Scientist: The target is an N-acetyltransferase from Actinomycetes, with this sequence: MAQDSADARVELNADKYRYELYVGDKLAGFAQYHDSGNRVVFTHSEVDEAFAGRGLGKVLAGGALDDAVAREKVIVPLCPFIAAYLRKNLDTYKGHIEAPPEGGRS

The starting minibinder is: SKYTFEYIKTPYPDLMHIEVRDKNGNIINVFPVRQVRKGIPYWLLAVIPDDPNLRIKWWTFDRDEMPSEEEAKRVVEELLN

A model of the two together, with the target as the first chain:
């Protein structure tokens, strides 16, 4: 029996500035970004509630971040989901990340 | 200033943008303003330089309320200088 992620794919929609997660023909989620020079700034991500709990968020994050690396972009993870994914996958993306410092400024 | 800044709502209540426009009205950059975590009074502004050799300048607003347009623009102008 195929797992839910077996027919999932990630596609870049450059016109909408987002990576889109598809399960078959259904848009199951997206990762919104801005391009800023050599940076891709991930600002918001969601997986449709109907598809939640199936590991599809990892498919979305991995697909989007792998594409950003392939495009030689610097990943700026403002989206909490993308940030959490990166923390769990640092070996893969080390050297491609520009993240806020711990503690910030204030 | 060489640039104008416009504070833009997004469809997401925890995310705002500052659009940076040149003198012709063209959008040349966007600085996100994001509440990092619900229930923690903490908004994060990223001032993103055009020059890829320069680092992003980060600013934190320690409060629940979204920063006002005036306050956000003042910080952007300070961080760009």
């Amino acid at each position: 029996m195929a797992q839910d992620s077996a027919d999932a794919r990630v596609e870049l929609n450059a016109d909408k500035y987002r990576y889109e997660l598809y399960v078959g023909d259904k848009l199951a989620g997206f990762a919104q970004y801005h391009d800023s020079g050599n940076r891709v700034v991930f600002t918001h991500s969601e997986v449709d509630e109907a598809f939640a709990g199936r590991g599809l968020g990892k498919v979305l994050a991995g697909g989007a971040l792998d594409d950003a690396v392939a495009r030689e972009k610097v990943i700026v993870p403002l989206c909490p989901f993308i940030a959490a994914y990166l923390r769990k996958n640092l070996d893969t993306y080390k050297g491609h990340i520009e993240a806020p410092p711990e503690g910030g400024r204030s | 200033s060489k640039y104008t800044f416009e504070y833009i709502k997004t469809p997401y209540p925890d995310l705002m943008h500052i659009e940076v426009r040149d003198k012709n009205g063209n959008i040349i950059n966007v600085f996100p303003v994001r509440q990092v975590r619900k229930g923690i009074p903490y908004w994060l502004l990223a001032v993103i330089p055009d020059d890829p050799n320069l680092r992003i300048k980060w600013w934190t607003f320690d409060r629940d309320e979204m920063p006002s347009e005036e306050e956000a623009k003042r910080v952007v102008e300070e961080l760009l200088n």

Colleague: All the structures and binding outcomes here are predictions, with no experiments behind them.

Scientist: Does the V36P+W58L variant enhance binding to the target?

Colleague: No, it greatly reduces predicted binding. The binder's Trp58, on strand 5, lies against a nonpolar patch formed by the target's Val76, Leu78, Ala99, Pro100 and Pro101, while Val36, on strand 3, only grazes target Pro80. The variant has no reliable pose. Proline may distort the strand and leucine covers less surface, but this step cannot separate the two.

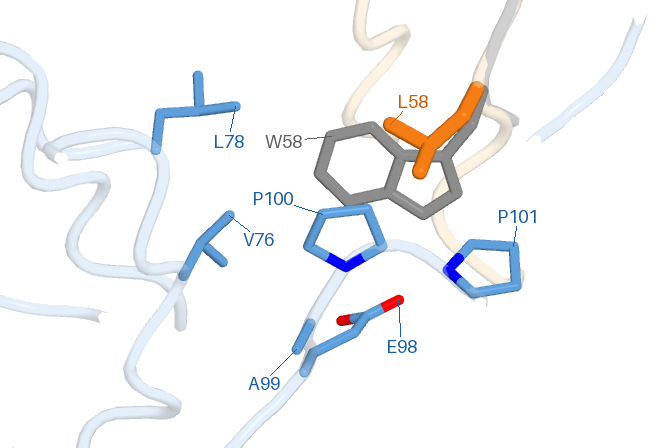
W58L laid onto the parent pose near target Val76, Leu78, Pro100 and Pro101, with the old side chain gray, the new one orange and target residues blue. Only one of the repeated predictions is pictured each time, with dashes for its possible hydrogen bonds; the discussion ignores those that don't recur across predictions.

Scientist: If the binder carried H17F, would its binding get stronger?

Colleague: No, it is predicted to weaken instead. His17, on the binder's strand 2, rests against target His34 and hydrogen-bonds to it. Phenylalanine keeps a ring but cannot form that bond, which may be the cost in this pose. The variant's own placement is uncertain.

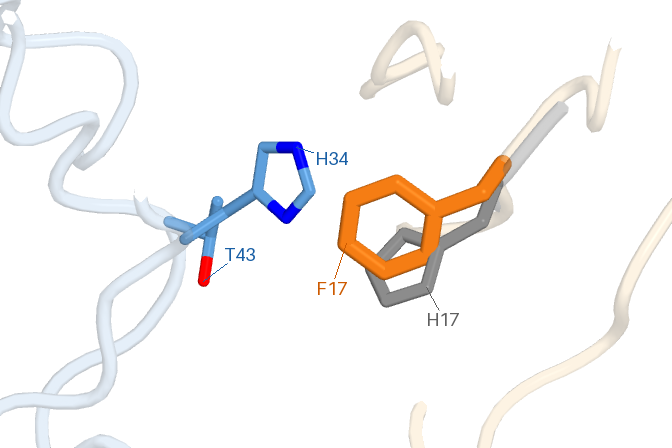
H17F beside target His34 and Thr43.

Scientist: Can you tell me whether binding gets worse or better with Y12N+I56Q?

Colleague: Worse, according to the prediction. Both positions are in binder loops. Tyr12 touches target His44, and Ile56 sits against target Arg39, Val76 and Glu98, with a hydrogen bond from its backbone to Glu98. No dependable pose emerges with the two amides, which may supply too little nonpolar surface.

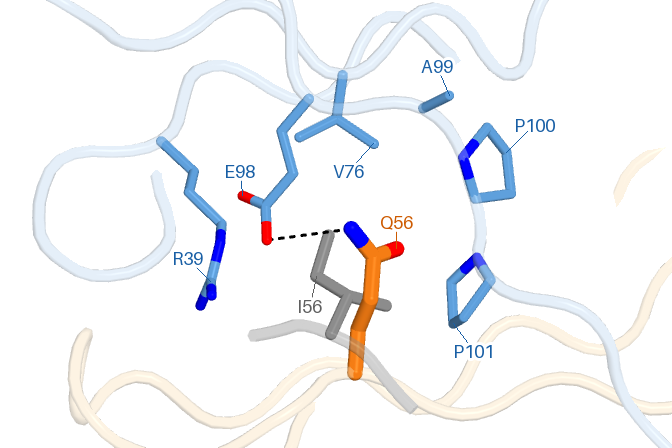
I56Q near target Arg39, Val76 and Glu98.

Scientist: Following R34W+W58N, how does the binder compare with the parent sequence?

Colleague: It is expected to bind far worse. The binder's Arg34, on strand 3, hydrogen-bonds to the backbone of target Thr43 and Leu78 and touches Leu78 and Pro80. Tryptophan is unlikely to reproduce those bonds, and Asn58 puts a small polar group against the nonpolar patch. Either could matter, but the new contacts cannot be assigned.

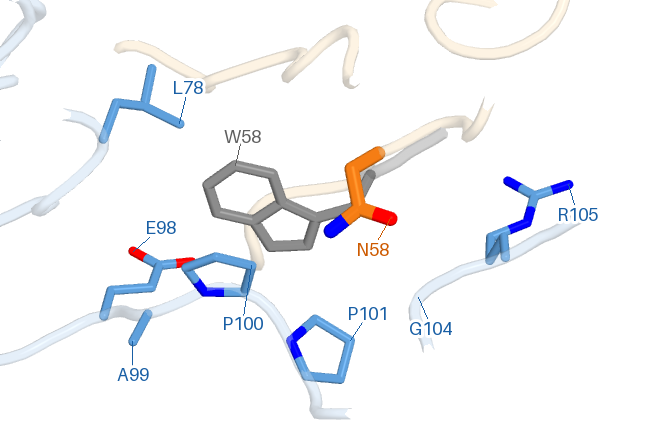
W58N laid onto the parent pose near target Leu78, Pro100 and Pro101.

Scientist: Is W59D going to bind the target worse?

Colleague: Yes, it is predicted to bind worse, with no clear placement. Trp59, on the binder's strand 5, has no consistent contact with the target, so the contacts don't explain this. Aspartate is a poor strand former and might unsettle the binder itself.

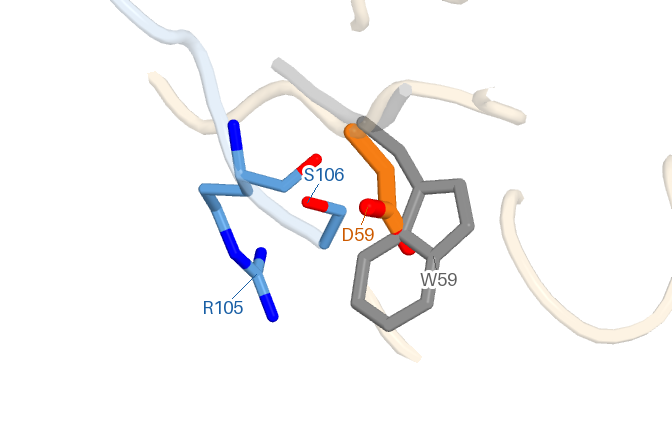
W59D laid onto the parent pose near target Arg105 and Ser106.

Scientist: Suppose I introduce L15S+W58L. What happens to binding?

Colleague: Predicted binding increases greatly, and this becomes the parent sequence. In a binder loop, Ser15 gives up the contact Leu15 has with target Thr43. Leu58 touches less of the patch than tryptophan, keeping target Leu78 and Pro101.

The pose also shifts. Binder Pro11 now meets target Lys16 and Tyr17, and binder Tyr12 leaves target His44 to hydrogen-bond with the backbone of Lys16. Binder Pro32 loses target Leu78, and binder Arg34 loses its bond to target Thr43. Smaller side chains may let the binder settle differently, but neither mutation is tested alone, and W58L also belongs to the unfavorable pair with V36P.

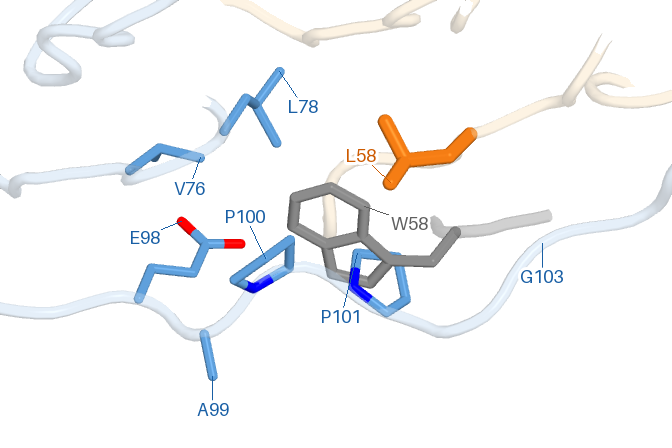
W58L among target Val76, Leu78, Pro100 and Pro101.

Scientist: Does V33L+L58V enhance binding over that new parent?

Colleague: No, it reduces predicted binding. On the binder's strand 3, Leu33 keeps valine's contact with target Thr43 and adds Leu78. Binder Val58, however, loses Leu78 and only brushes target Pro100, Pro101 and Gly104. Its shorter reach may outweigh the gain at position 33.

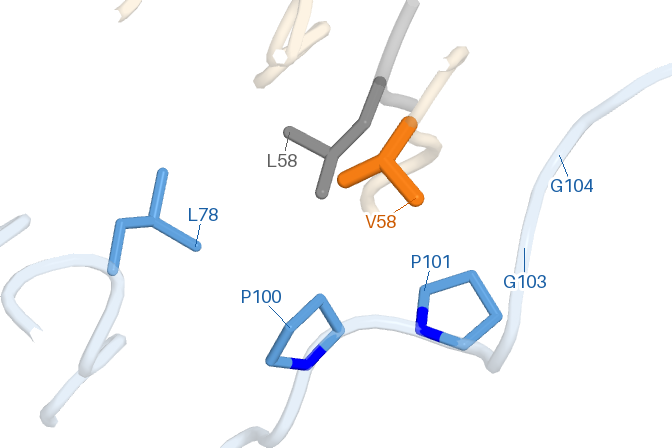
L58V near target Leu78, Pro100, Pro101 and Gly104.

Scientist: If the binder carried N29D+F31Q, would binding get stronger?

Colleague: No, it is expected to weaken sharply. Both are on the binder's strand 3. Asp29 retains the hydrogen bond to target Ser36 but no longer nestles against it, while Gln31 keeps phenylalanine's contact with target His34 and adds a hydrogen bond.

Elsewhere, binder Ile56 and Thr60 gain bonds to target Glu98 and Gly104, but binder Ile48 and Asp50 lose theirs to target Ser36 and Gly37. The new bonds seem not to make up for a looser fit around that stretch of the target.

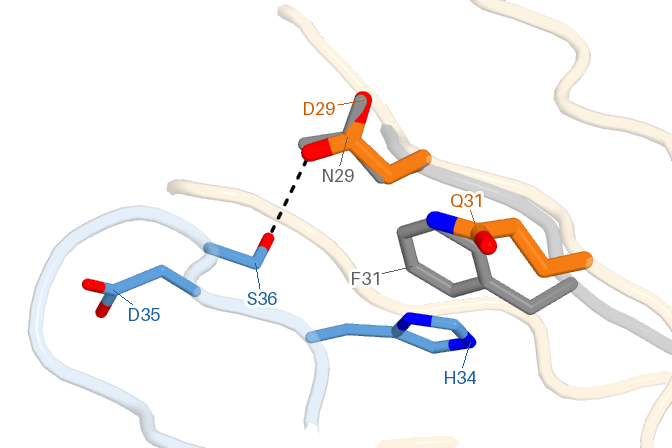
N29D+F31Q beside target His34, Asp35 and Ser36.

Scientist: Does binding get worse or better with Q35Y+I56D?

Colleague: Much worse in the prediction, with no trustworthy pose. In the parent, Gln35 on strand 3 hydrogen-bonds to the backbone of target Thr43 and Leu78, and a bulky tyrosine may not fit there. Binder Ile56 lies against target Arg39, Glu98, Pro100 and Pro101. Aspartate would remove nonpolar surface and bring a negative charge near Glu98.

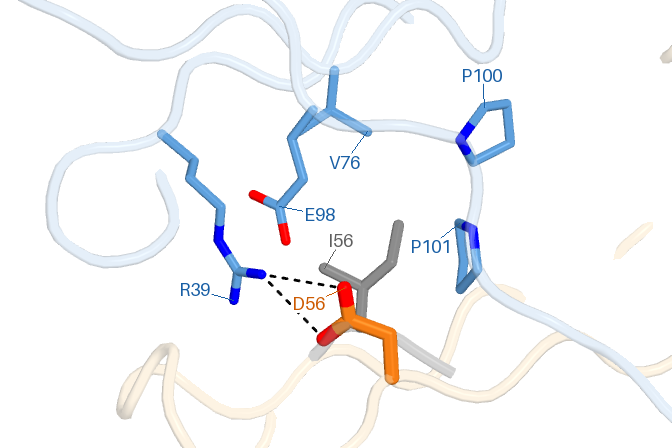
I56D near target Arg39, Glu98, Pro100 and Pro101.

Scientist: Following D51V, how does the binder compare with the parent sequence?

Colleague: Its predicted binding is far worse, and its position is unresolved. Asp51, in a binder loop, bonds to target Arg39 through its backbone, which valine could do in principle. I would infer an effect on loop shape, since aspartate suits turns that branched valine often disfavors.

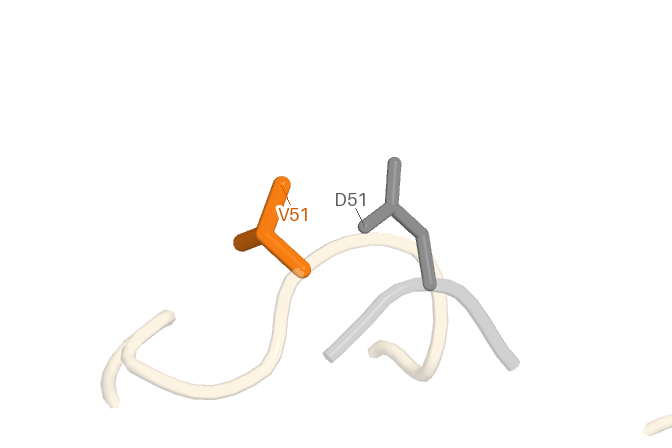
D51V, with no target residue close enough to be drawn.

Scientist: Is P52Q going to bind worse?

Colleague: Yes, far worse, as modelled. Pro52, in the same binder loop, makes only glancing contact with target Asn38 and Arg39, and the variant cannot be placed reliably. Proline's ring restricts the backbone, so it may hold its neighbors in position to bond with Arg39.

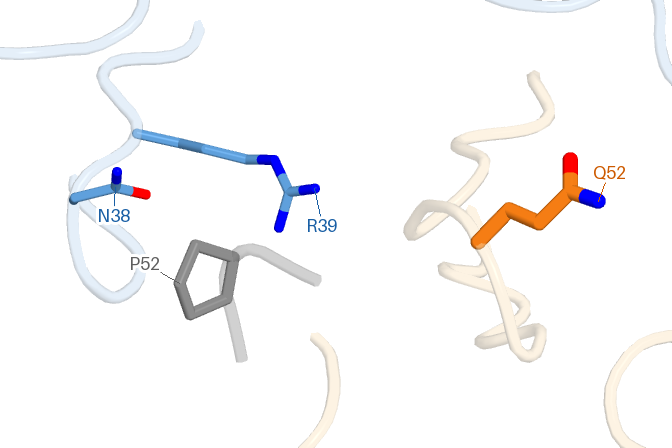
P52Q laid onto the parent pose near target Asn38 and Arg39.

Scientist: Say I introduce I56T+L58S. What happens to binding?

Colleague: Predicted binding stays about level, so the parent sequence is kept. Binder Thr56 still touches target Arg39 and Pro101 but loses Glu98 and Pro100. Binder Ser58 loses target Leu78, yet stays against Pro101, hydrogen-bonds to its backbone, and pairs backbone to backbone with target Glu102 and Gly104. A bond to target Ser106 also passes from binder Trp59 to Thr60. Polar bonds along this target loop may offset the lost nonpolar contact.

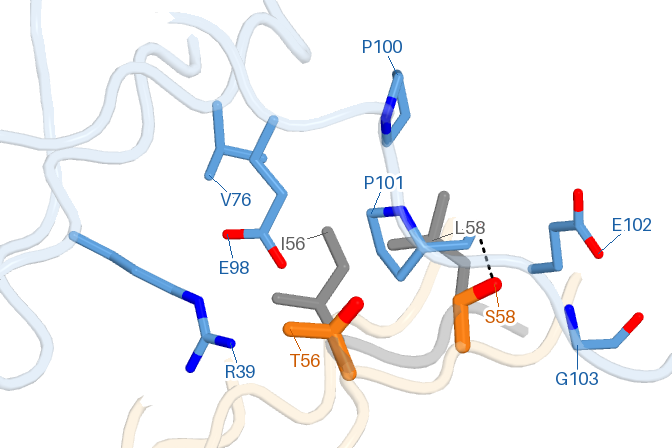
I56T+L58S near target Arg39, Pro101 and Glu102.

Scientist: Does N29Q+L58W enhance binding?

Colleague: No, it greatly reduces computed binding. Binder Gln29 still touches target Ser36 but loses the hydrogen bond. Trp58 spreads over target Val76, Leu78, Pro100 and Pro101 again and makes a backbone bond with Ser106. Meanwhile binder Asp51 loses its bond to target Arg39, and binder Ile56 trades the two prolines for Val76. The large ring may displace its neighbors, though the longer amide at 29 could equally be responsible.

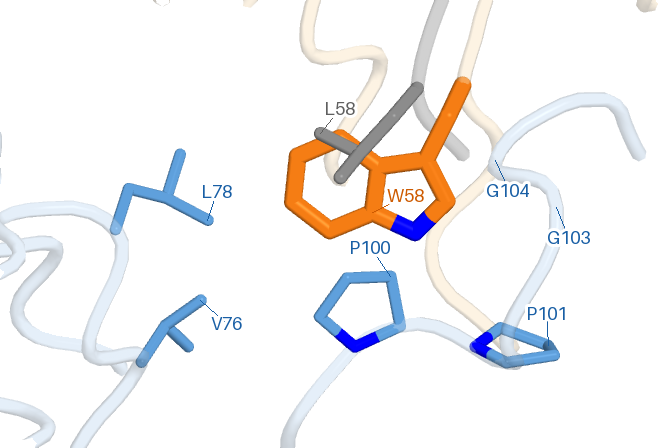
L58W among target Val76, Leu78, Pro100 and Pro101.

Scientist: If the binder carried T60D+D62T, would binding get stronger?

Colleague: No, it is predicted to become much weaker, with no settled pose. Thr60, on the binder's strand 5, pairs its backbone with target Gly104 and Ser106 and leans against Arg105. Asp62, in the following loop, forms a salt bridge with that arginine. Threonine at 62 cannot keep the bridge, and aspartate at 60 may disturb the strand pairing, so moving the charge seems no substitute.

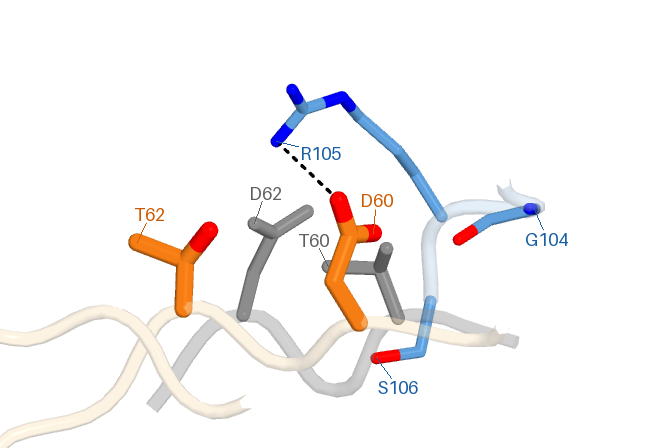
T60D+D62T beside target Gly104, Arg105 and Ser106.

Scientist: Can you tell me whether F31V+R55M makes binding worse or better?

Colleague: Most likely neither, going by the prediction, and the parent sequence stays. Binder Val31 maintains the contact with target His34. Arg55, in a binder loop, only skims target Arg39 and Glu98, so little seems lost when methionine makes no lasting contact. Other contacts come and go: binder His17 gains target His34, for instance, while binder Trp59 loses its bond to target Ser106.

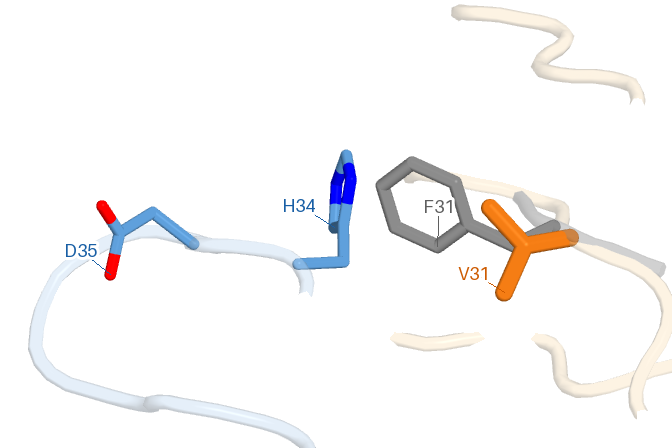
F31V beside target His34 and Asp35.

Scientist: Following L58M, how does the binder compare with the parent?

Colleague: It is predicted to bind worse. Binder Met58 touches target Pro100 and Pro101 but loses Leu78, and binder Pro11 comes away from target Lys16. Since this is a single mutation between nonpolar residues, it suggests that shape matters, with branched leucine fitting better than flexible methionine.

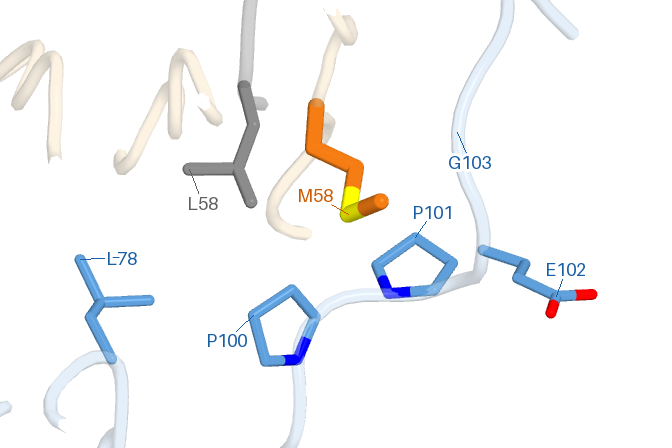
L58M near target Leu78, Pro100 and Pro101.

Scientist: Is I48L going to bind worse?

Colleague: Yes, far worse by the prediction. Ile48, on the binder's strand 4, fits against target Ser36, Arg39 and Val41, and its backbone bonds to Ser36. Leucine is the same size, yet yields no convincing pose. Isoleucine branches next to the backbone, which may support both the strand and this particular fit.

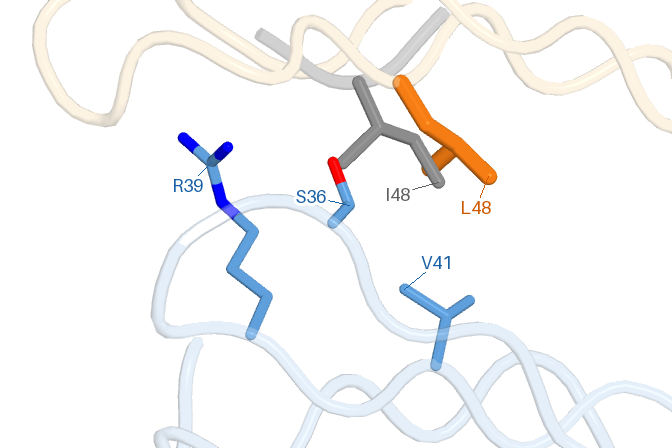
I48L beside target Ser36, Arg39 and Val41.

Scientist: Suppose I introduce N29F+L58R. What happens to binding?

Colleague: Predicted binding decreases steeply. Binder Phe29 touches target His34 and Ser36 but lacks asparagine's hydrogen bond. Binder Arg58 leaves target Leu78, lying along Pro100 and Pro101 and bonding to the latter's backbone. Binder Phe31 and Ala46 pick up Leu78, but binder Pro11 loses target Lys16 and Tyr17. Either mutation could drive this rearrangement.

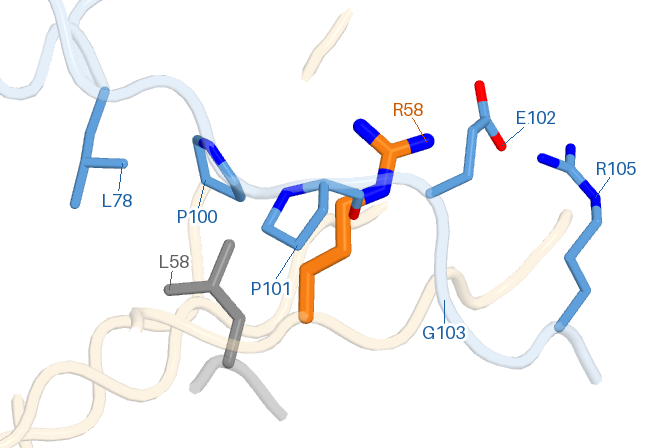
L58R near target Leu78, Pro100 and Pro101.

Scientist: Does H17F, made on the current parent sequence, enhance binding?

Colleague: Yes, it enhances predicted binding and is carried forward. In this parent, binder His17 has no consistent target contact, whereas Phe17 rests against target His34. Binder Phe31 also gains target Thr43, and binder Thr60 adds a bond to the backbone of target Gly104, although binder Trp59 loses its bond to target Ser106.

The same mutation is unfavorable in the starting design, where His17 has a hydrogen bond to lose. After the pose shift that bond is already gone, so phenylalanine plausibly adds contact at little cost.

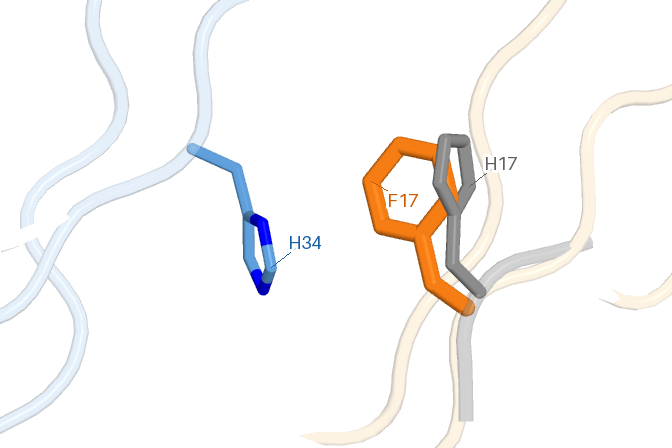
H17F beside target His34.

Scientist: Which design is best overall?

Colleague: The one carrying L15S+H17F+W58L, which has a confidently modelled interface and is predicted to bind far better than the start: SKYTFEYIKTPYPDSMFIEVRDKNGNIINVFPVRQVRKGIPYWLLAVIPDDPNLRIKLWTFDRDEMPSEEEAKRVVEELLN

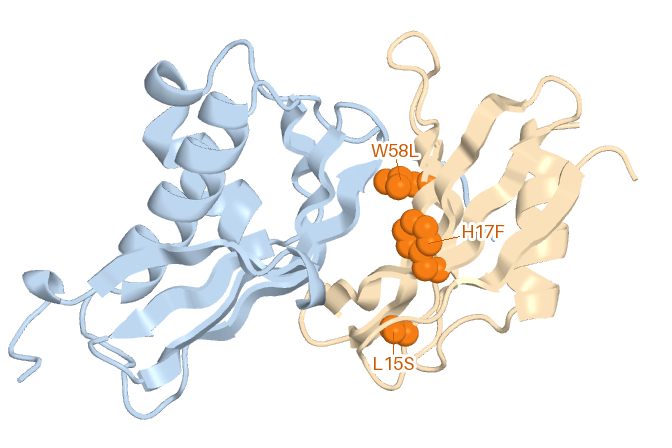
The final complex, with the target pale blue, the binder pale orange and the side chains changed by L15S+H17F+W58L as orange spheres.

Scientist: So what does this target want from a binder?

Colleague: The predictions favor closely fitted nonpolar side chains flanked by hydrogen bonds. Binder Ile56 and Leu58 cover the patch around target Val76, Leu78 and Pro101, although threonine and serine together do about as well, with added backbone bonds. Binder Phe17 and Phe31 meet target His34. Phe17 is favored only after L15S+W58L, and valine is tolerated at 31 alongside R55M.

Along target Ser36 to Val41, the favored binder has a short amide at 29, isoleucine at 48, and an intact loop containing Asp50, Asp51 and Pro52. At the target's tail, binder Thr60 provides backbone pairing and Asp62 a negative charge for target Arg105. Binder Gln35 bonds to the backbone of target Leu78, and binder Pro11 and Tyr12 rest against target Lys16.

The predictions argue against D51V, P52Q and even the conservative I48L and L58M, as well as W59D in the starting design. Pairs that replace Asn29 or put a charge at 56 or 58 also fare poorly, though those mutations are never isolated. A mutation is best judged in the current pose, because its predicted effect can reverse when the binder shifts.